Q: Which surface does the nanobody cover on this target, the Mu-like prophage FluMu N-terminal domain-containing protein from Bacteroidales?

Target sequence: MKLVVLKPFRDKNDHQTIYKSGDLLTTNDLSRVNDLVKRGMCEITSVDDGNDEKADEKKPETISFQQKEYGLDEVKAALEEIGNPAAKNAGVKGVSKKLDELTEEQAASLSEILNKEV

Starting nanobody: QVQLVESGGGLVQPGGSLRLSCVASGFDVYDYSMNWFRQAPGKEREFVAGVIRGSGRTYYADSVKGRFTVSRDDAKNTVYLQMNSLKPEDTGVYYCKRYDRYTPEDLWGQGTQVTVSS

Predicted starting complex, target first:
Amino acid sequence: MKLVVLKPFRDKNDHQTIYKSGDLLTTNDLSRVNDLVKRGMCEITSVDDGNDEKADEKKPETISFQQKEYGLDEVKAALEEIGNPAAKNAGVKGVSKKLDELTEEQAASLSEILNKEV
Amino acid sequence: QVQLVESGGGLVQPGGSLRLSCVASGFDVYDYSMNWFRQAPGKEREFVAGVIRGSGRTYYADSVKGRFTVSRDDAKNTVYLQMNSLKPEDTGVYYCKRYDRYTPEDLWGQGTQVTVSS
Repeated sequence: MKLVVLKPFRDKNDHQTIYKSGDLLTTNDLSRVNDLVKRGMCEITSVDDGNDEKADEKKPETISFQQKEYGLDEVKAALEEIGNPAAKNAGVKGVSKKLDELTEEQAASLSEILNKEV
Repeated sequence: QVQLVESGGGLVQPGGSLRLSCVASGFDVYDYSMNWFRQAPGKEREFVAGVIRGSGRTYYADSVKGRFTVSRDDAKNTVYLQMNSLKPEDTGVYYCKRYDRYTPEDLWGQGTQVTVSS
């Protein structure tokens, strides 16, 4: 069974593995599938077939910060991590405006979070 | 099981100091960004201060900058909030929070009451 990731989450068994929005997850664990779908983390895309190509074309929006490109959801998560969340429904324009309003300290903290790998 | 336990709250006069502790169990505080929030009666929880996972860079809400200091002691698996020059408007329940953007639910402590009054 194949799922598309709707919201970023960390693999339960391998904390170094992070699924991002648009990623494909293949599993036969129906209990895990039900949990992920019930929680809105994933959506079922196919049952027991190899048709993955179209799911790979789902790419998240990007936003520029300090001359680097980041995923919109990645930036929104990083803002939440430093206690300065954007509005839940904010898009690229709304988040860009919030980024322009950050203090130097907030911007430095956000930059560190966005450039951290794990 | 994972948990956070806050302590160190109490009654203090304006201009006084308190040191809050947040002891973590079941995970290493080094691996997660750790935040302090507070909630006054009838208000929403608000961000106070935090420490970034790994590096330990600190960040503060404007209302507490220069008066409060957050720190992390990895050996004791504990996060501290040193509160100086306390004001009546600092009154509230102070919560420790573990941030993990890849887990749907945040981990919160039970809170510790801080009251600043004559």

A: Mainly a helical, acidic patch around the target's Glu80, Glu81 and Glu112, with nonpolar Ile82 and Ile113 alongside. The binder's CDR3 also reaches toward the target's N-terminus. Every structure and binding effect here is computed rather than measured. Numbering runs sequentially along each chain, without an antibody scheme.

Q: What does the binder mutation Y59V do in CDR2?

A: It is predicted to be helpful and becomes the baseline. Valine still rests against the target's Ile82 but gives up tyrosine's hydrogen bond to the Glu81 backbone, and binder Ile52 loses the target's Ser109. These losses do not explain the gain.

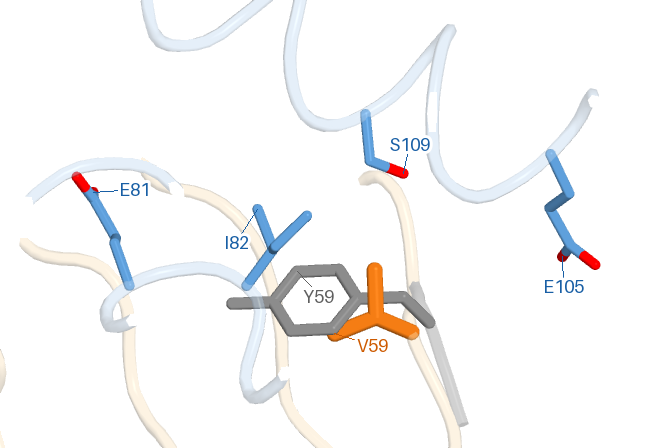
Y59V near target Glu81, Ile82, Glu105 and Ser109, with the old side chain gray, the new one orange and target residues blue. Throughout, dashed lines are the polar contacts of just the one model drawn; the text follows the consensus of the predictions, so the two can differ.

Q: What about G54T, S55D and Y102F together?

A: The modelled interaction gets much weaker, with no reliable pose. In the baseline, binder Gly54 grazes the target's Lys116, Ser55 hydrogen-bonds to its Glu112, and Tyr102 lies against its Pro8, Phe9, Arg10, Ile18 and Val118. Aspartate could repel Glu112, but the three effects cannot be separated.

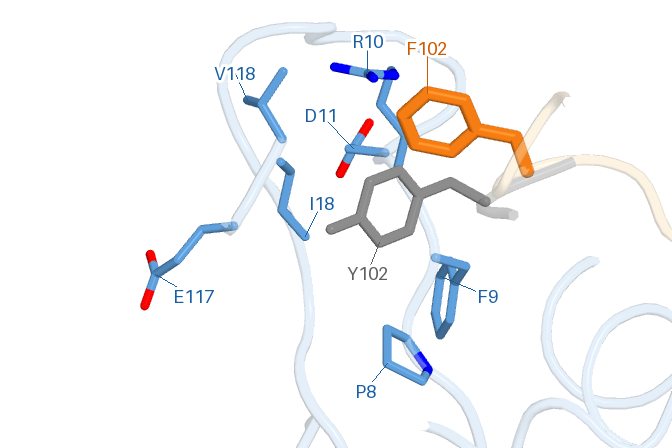
Y102F overlaid on the earlier pose, near target Pro8, Phe9, Arg10 and Ile18.

Q: And I52L, T58K and P104R?

A: This variant is predicted to bind much more tightly, and all three carry forward. The pose shifts. In CDR3, Pro104 lies against the target's Arg39, whereas Arg104 forms salt bridges with its Asp73 and Glu80 and rests on Ala77. Leu52 keeps the target's Ile113 and adds Glu112, while Lys58 only brushes its Glu105. Binder Tyr99 also gains a hydrogen bond to target Glu80. Charge pairing plausibly contributes, though no mutation is isolated.

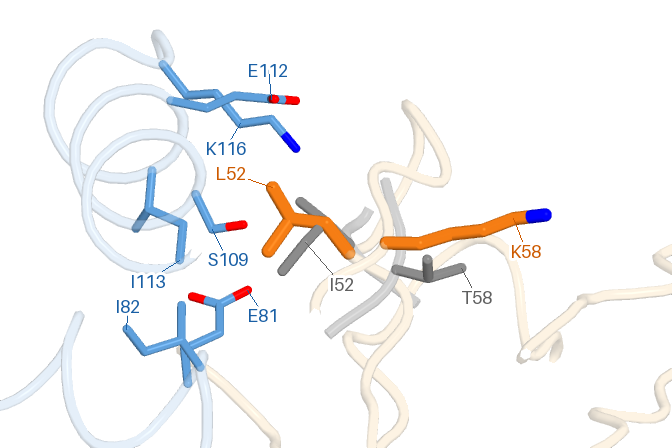
I52L and T58K near target Ile82, Ser109, Glu112 and Ile113.

Q: How do V59A, Y99R and R101I fare?

A: They are predicted to be very harmful, and the placement becomes uncertain. In the baseline, Val59 touches the target's Gln106 and Arg101 skims its Glu81. Tyr99 covers target Glu80 and Glu81, hydrogen-bonding to Glu80 and the Ala77 backbone. Arginine suits the local charge but may not replace that ring's fit, and the other mutations could share the blame.

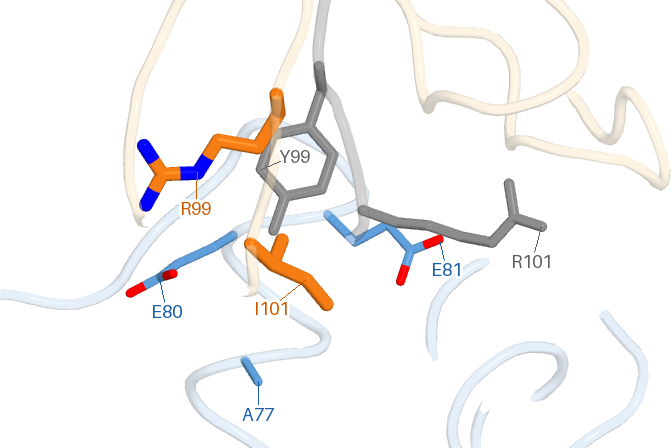
Y99R and R101I beside target Ala77, Glu80 and Glu81.

Q: What happens with G54R alone?

A: The modelled interaction gets weaker. Gly54 has no lasting contact, and arginine merely grazes the target's Val118. Binder Arg101 gains a salt bridge to target Glu81, while Arg53 stops packing against it. That exchange offers no clear explanation.

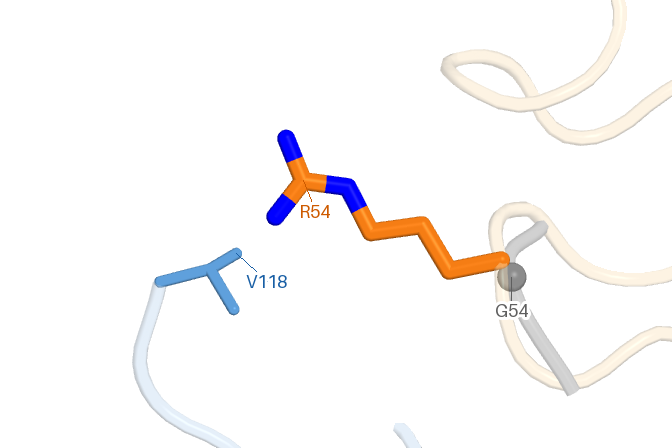
G54R near target Val118.

Q: And Y102L alone?

A: It is predicted to bind more weakly. Tyr102 now only brushes the target's Val118, and leucine settles against its Ile18 instead. Binder Asn35, however, loses its hydrogen bond to the target's Glu81 backbone, which may outweigh the new nonpolar contact.

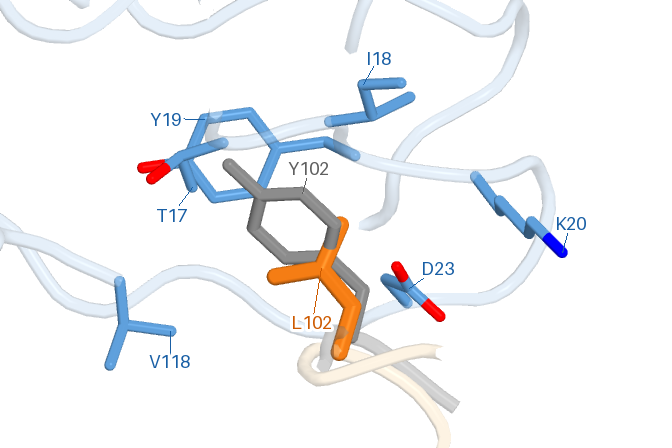
Y102L near target Ile18, Tyr19 and Val118, with the old binder overlaid on the new pose.

Q: What comes of S55T, K97Q and R104W?

A: The combination is predicted to be strongly harmful, leaving no dependable pose. Tryptophan cannot reproduce Arg104's salt bridges to target Asp73 and Glu80, and glutamine removes another positive charge from the edge of Glu80. Threonine might also disturb Ser55's hydrogen bond to target Glu112. Lost charge pairing is a reasonable but unproven cause.

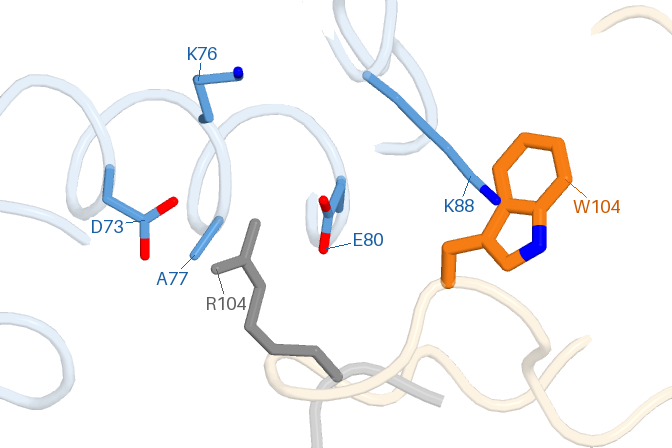
R104W overlaid on the earlier pose, near target Asp73, Ala77 and Glu80.

Q: What about G54R, V59Y and Y102L together?

A: The modelled interaction gets stronger, making this the baseline. Where Val59 touches only the target's Gln106, tyrosine spreads across its Ile82, Glu105, Gln106 and Ser109. Arg54 skims target Val118, and Leu102 meets target Gln16 and Ile18. Since G54R and Y102L are each predicted to be harmful alone, the broader ring contact is an appealing explanation, although the mutations may depend on one another.

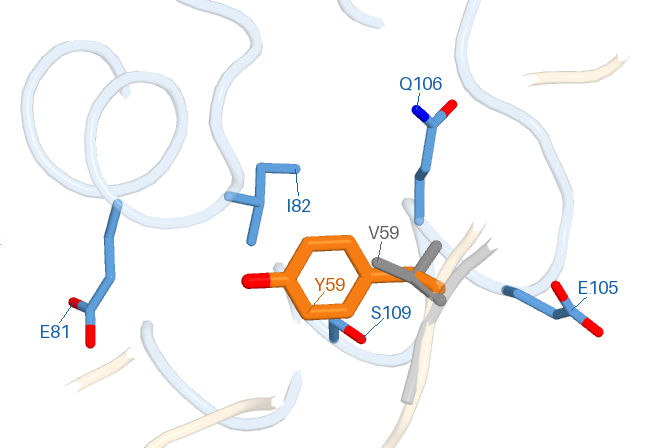
V59Y beside target Ile82, Glu105, Gln106 and Ser109.

Q: How does CDR3 respond to R101Y, T103R and R104D?

A: The variant is predicted to bind more weakly. The pose moves, and none of the new side chains holds a steady contact, just as Thr103 holds none. Gone are Arg101's salt bridge to target Glu81, Arg104's to target Asp73 and Glu80, and Tyr99's hydrogen bond to Glu80. A new contact between binder Leu52 and target Val118 apparently cannot compensate.

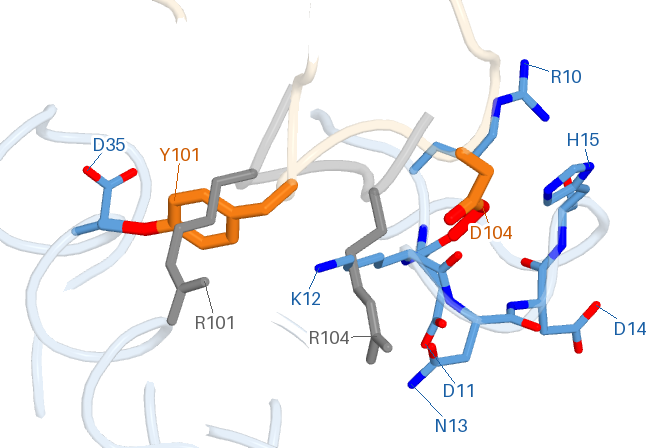
R104D and R101Y near target Arg10, Lys12 and His15, with the old binder overlaid on the new pose.

Q: And N35Y, R53G and S55R?

A: The modelled interaction gets far weaker, and no trustworthy pose emerges. The replaced residues all make polar contacts with the target: Asn35 with the Glu81 backbone, Arg53 with Glu81's charged group, and Ser55 with Glu112. Disturbing two partners of Glu81 at once may be costly, but individual contributions are unresolved.

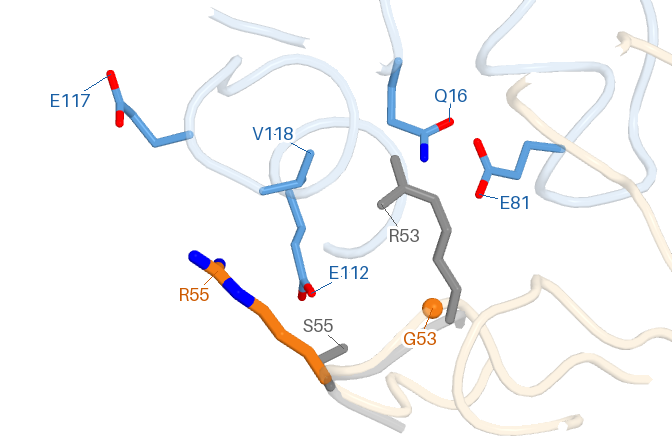
R53G and S55R overlaid on the earlier pose, near target Glu81, Glu112 and Val118.

Q: What does S55H do?

A: It is predicted to be helpful and joins the baseline. Serine's hydrogen bond to target Glu112 gives way to histidine packing against Val118, the target chain's last residue. Binder Arg53 gains a hydrogen bond to that valine's backbone, and Arg57 gains packing against target Glu112. The larger ring may help secure the chain end.

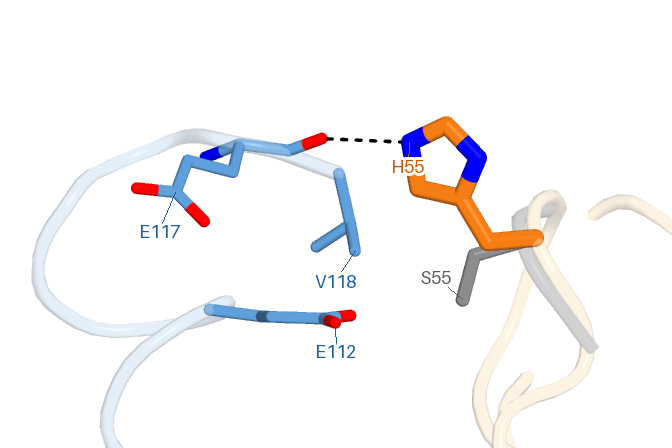
S55H near target Glu112, Glu117 and Val118.

Q: What does Y59V do on this baseline?

A: Here it is predicted to bind much more weakly. Valine keeps only the target's Gln106, losing Ile82, Glu105 and Ser109, and binder Asn35 loses its hydrogen bond to the target's Glu81 backbone. The same mutation is predicted to be helpful in the starting design, so the ring's value seems to depend on the surrounding residues and pose.

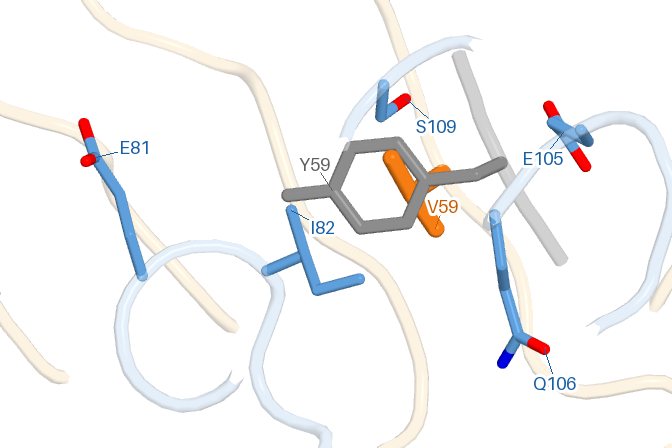
Y59V beside target Ile82, Glu105, Gln106 and Ser109.

Q: How about Y99P?

A: The mutation is predicted to be very harmful, with no convincing pose. Proline can neither cover target Glu80 and Glu81 as tyrosine does nor supply its hydrogen bonds to Glu80 and the Ala77 backbone. It may also distort CDR3.

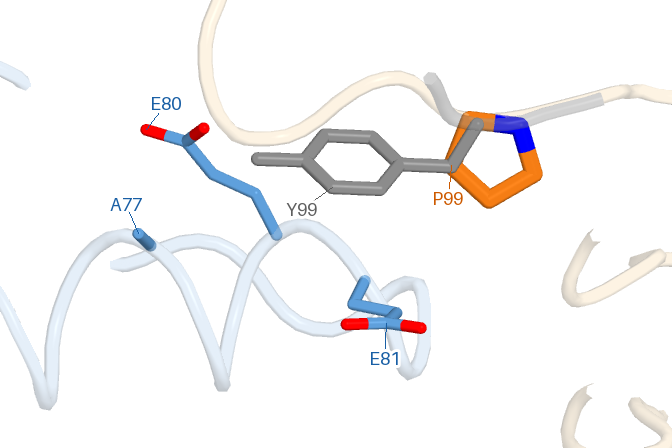
Y99P overlaid on the earlier pose, beside target Ala77, Glu80 and Glu81.

Q: And S33D, Y59E and R104E?

A: The modelled interaction gets much weaker, and the placement is unreliable. Each adds negative charge where the old residue meets an acidic target side chain: Ser33 hydrogen-bonds to Glu81, Tyr59 covers Glu105, and Arg104 pairs with Asp73 and Glu80. Repulsion is likely, though no single site can be blamed.

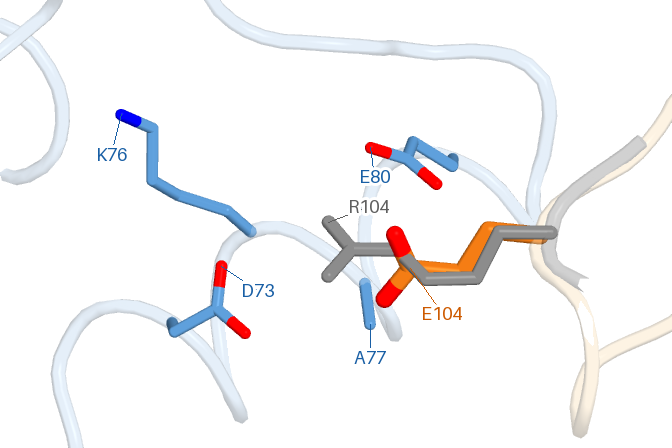
R104E overlaid on the earlier pose, near target Asp73, Lys76 and Glu80.

Q: What about R104D by itself?

A: It is predicted to bind far more weakly. The salt bridges to target Asp73 and Glu80 vanish, as does binder Tyr99's hydrogen bond to Glu80. Aspartate instead pairs with the target's Arg10 and touches its His15, while binder Asp100 pairs with target Arg39. These new bridges appear to be poor substitutes for those on the acidic helix.

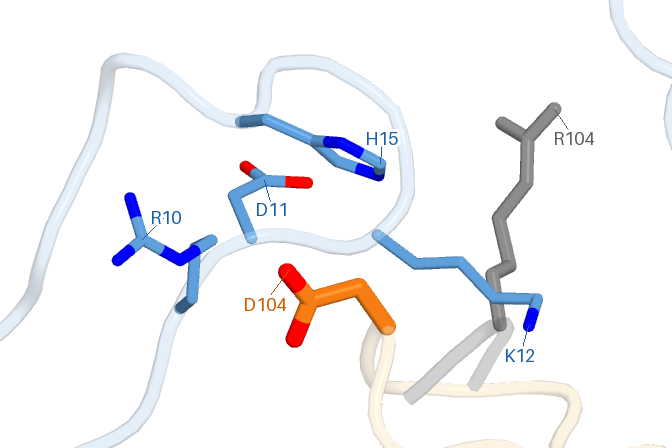
R104D near target Arg10, Lys12 and His15, with the old binder overlaid on the new pose.

Q: What is the effect of S33V in CDR1?

A: It is predicted to be strongly harmful, and no credible pose remains. Ser33 sits against the target's Glu81 and hydrogen-bonds to it. Valine lacks the hydroxyl, and its branched side chain may crowd the glutamate.

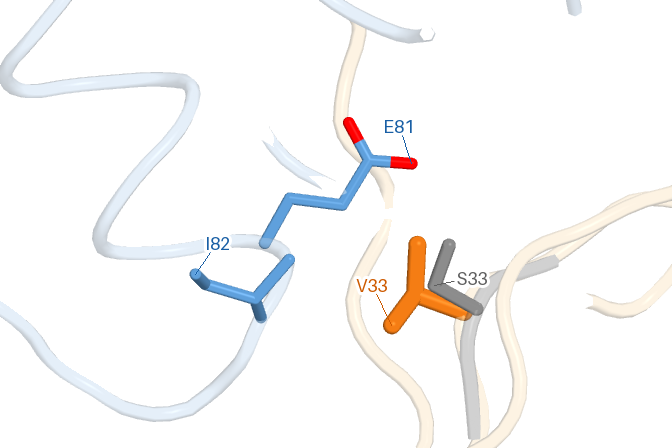
S33V overlaid on the earlier pose, near target Glu81 and Ile82.

Q: Which design comes out best overall?

A: The baseline carrying I52L, G54R, S55H, T58K, Y102L and P104R, with Tyr59 restored. It is predicted to bind much more tightly than the start, and its interface is modelled with confidence.

Final sequence: QVQLVESGGGLVQPGGSLRLSCVASGFDVYDYSMNWFRQAPGKEREFVAGVLRRHGRKYYADSVKGRFTVSRDDAKNTVYLQMNSLKPEDTGVYYCKRYDRLTREDLWGQGTQVTVSS

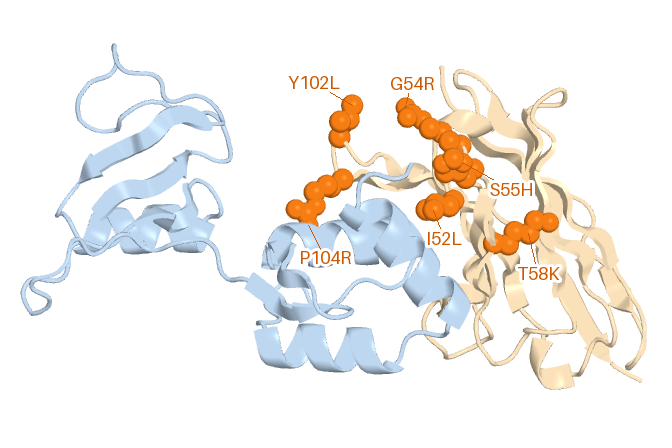
The final complex, with the target pale blue, the binder pale orange and side chains differing from the start as orange spheres.

Q: What does this target want from a binder?

A: The predictions favor positive charges and hydrogen-bond donors facing its acidic helices. Binder Arg104 pairs with target Asp73 and Glu80, and Tyr99 both covers and hydrogen-bonds to Glu80. Target Glu81 is held by a small hydroxyl side chain at binder position 33, together with Asn35 and Arg53. Binder Arg57 and Lys65 pair with target Glu112 and Glu105, though neither is tested by mutation.

Packing completes the modelled interface: binder Leu52 against target Ile113, His55 against Val118, framework Phe37 and Phe47 against Gly83, and, in this pose, Tyr59 across Ile82 and the neighboring helix.

The predictions argue against acidic residues facing this patch, especially at binder position 104, and against proline at 99 or valine at 33. They also favor judging positions 54, 59 and 102 in context, since a mutation that is harmful on one background can belong to a better design on another.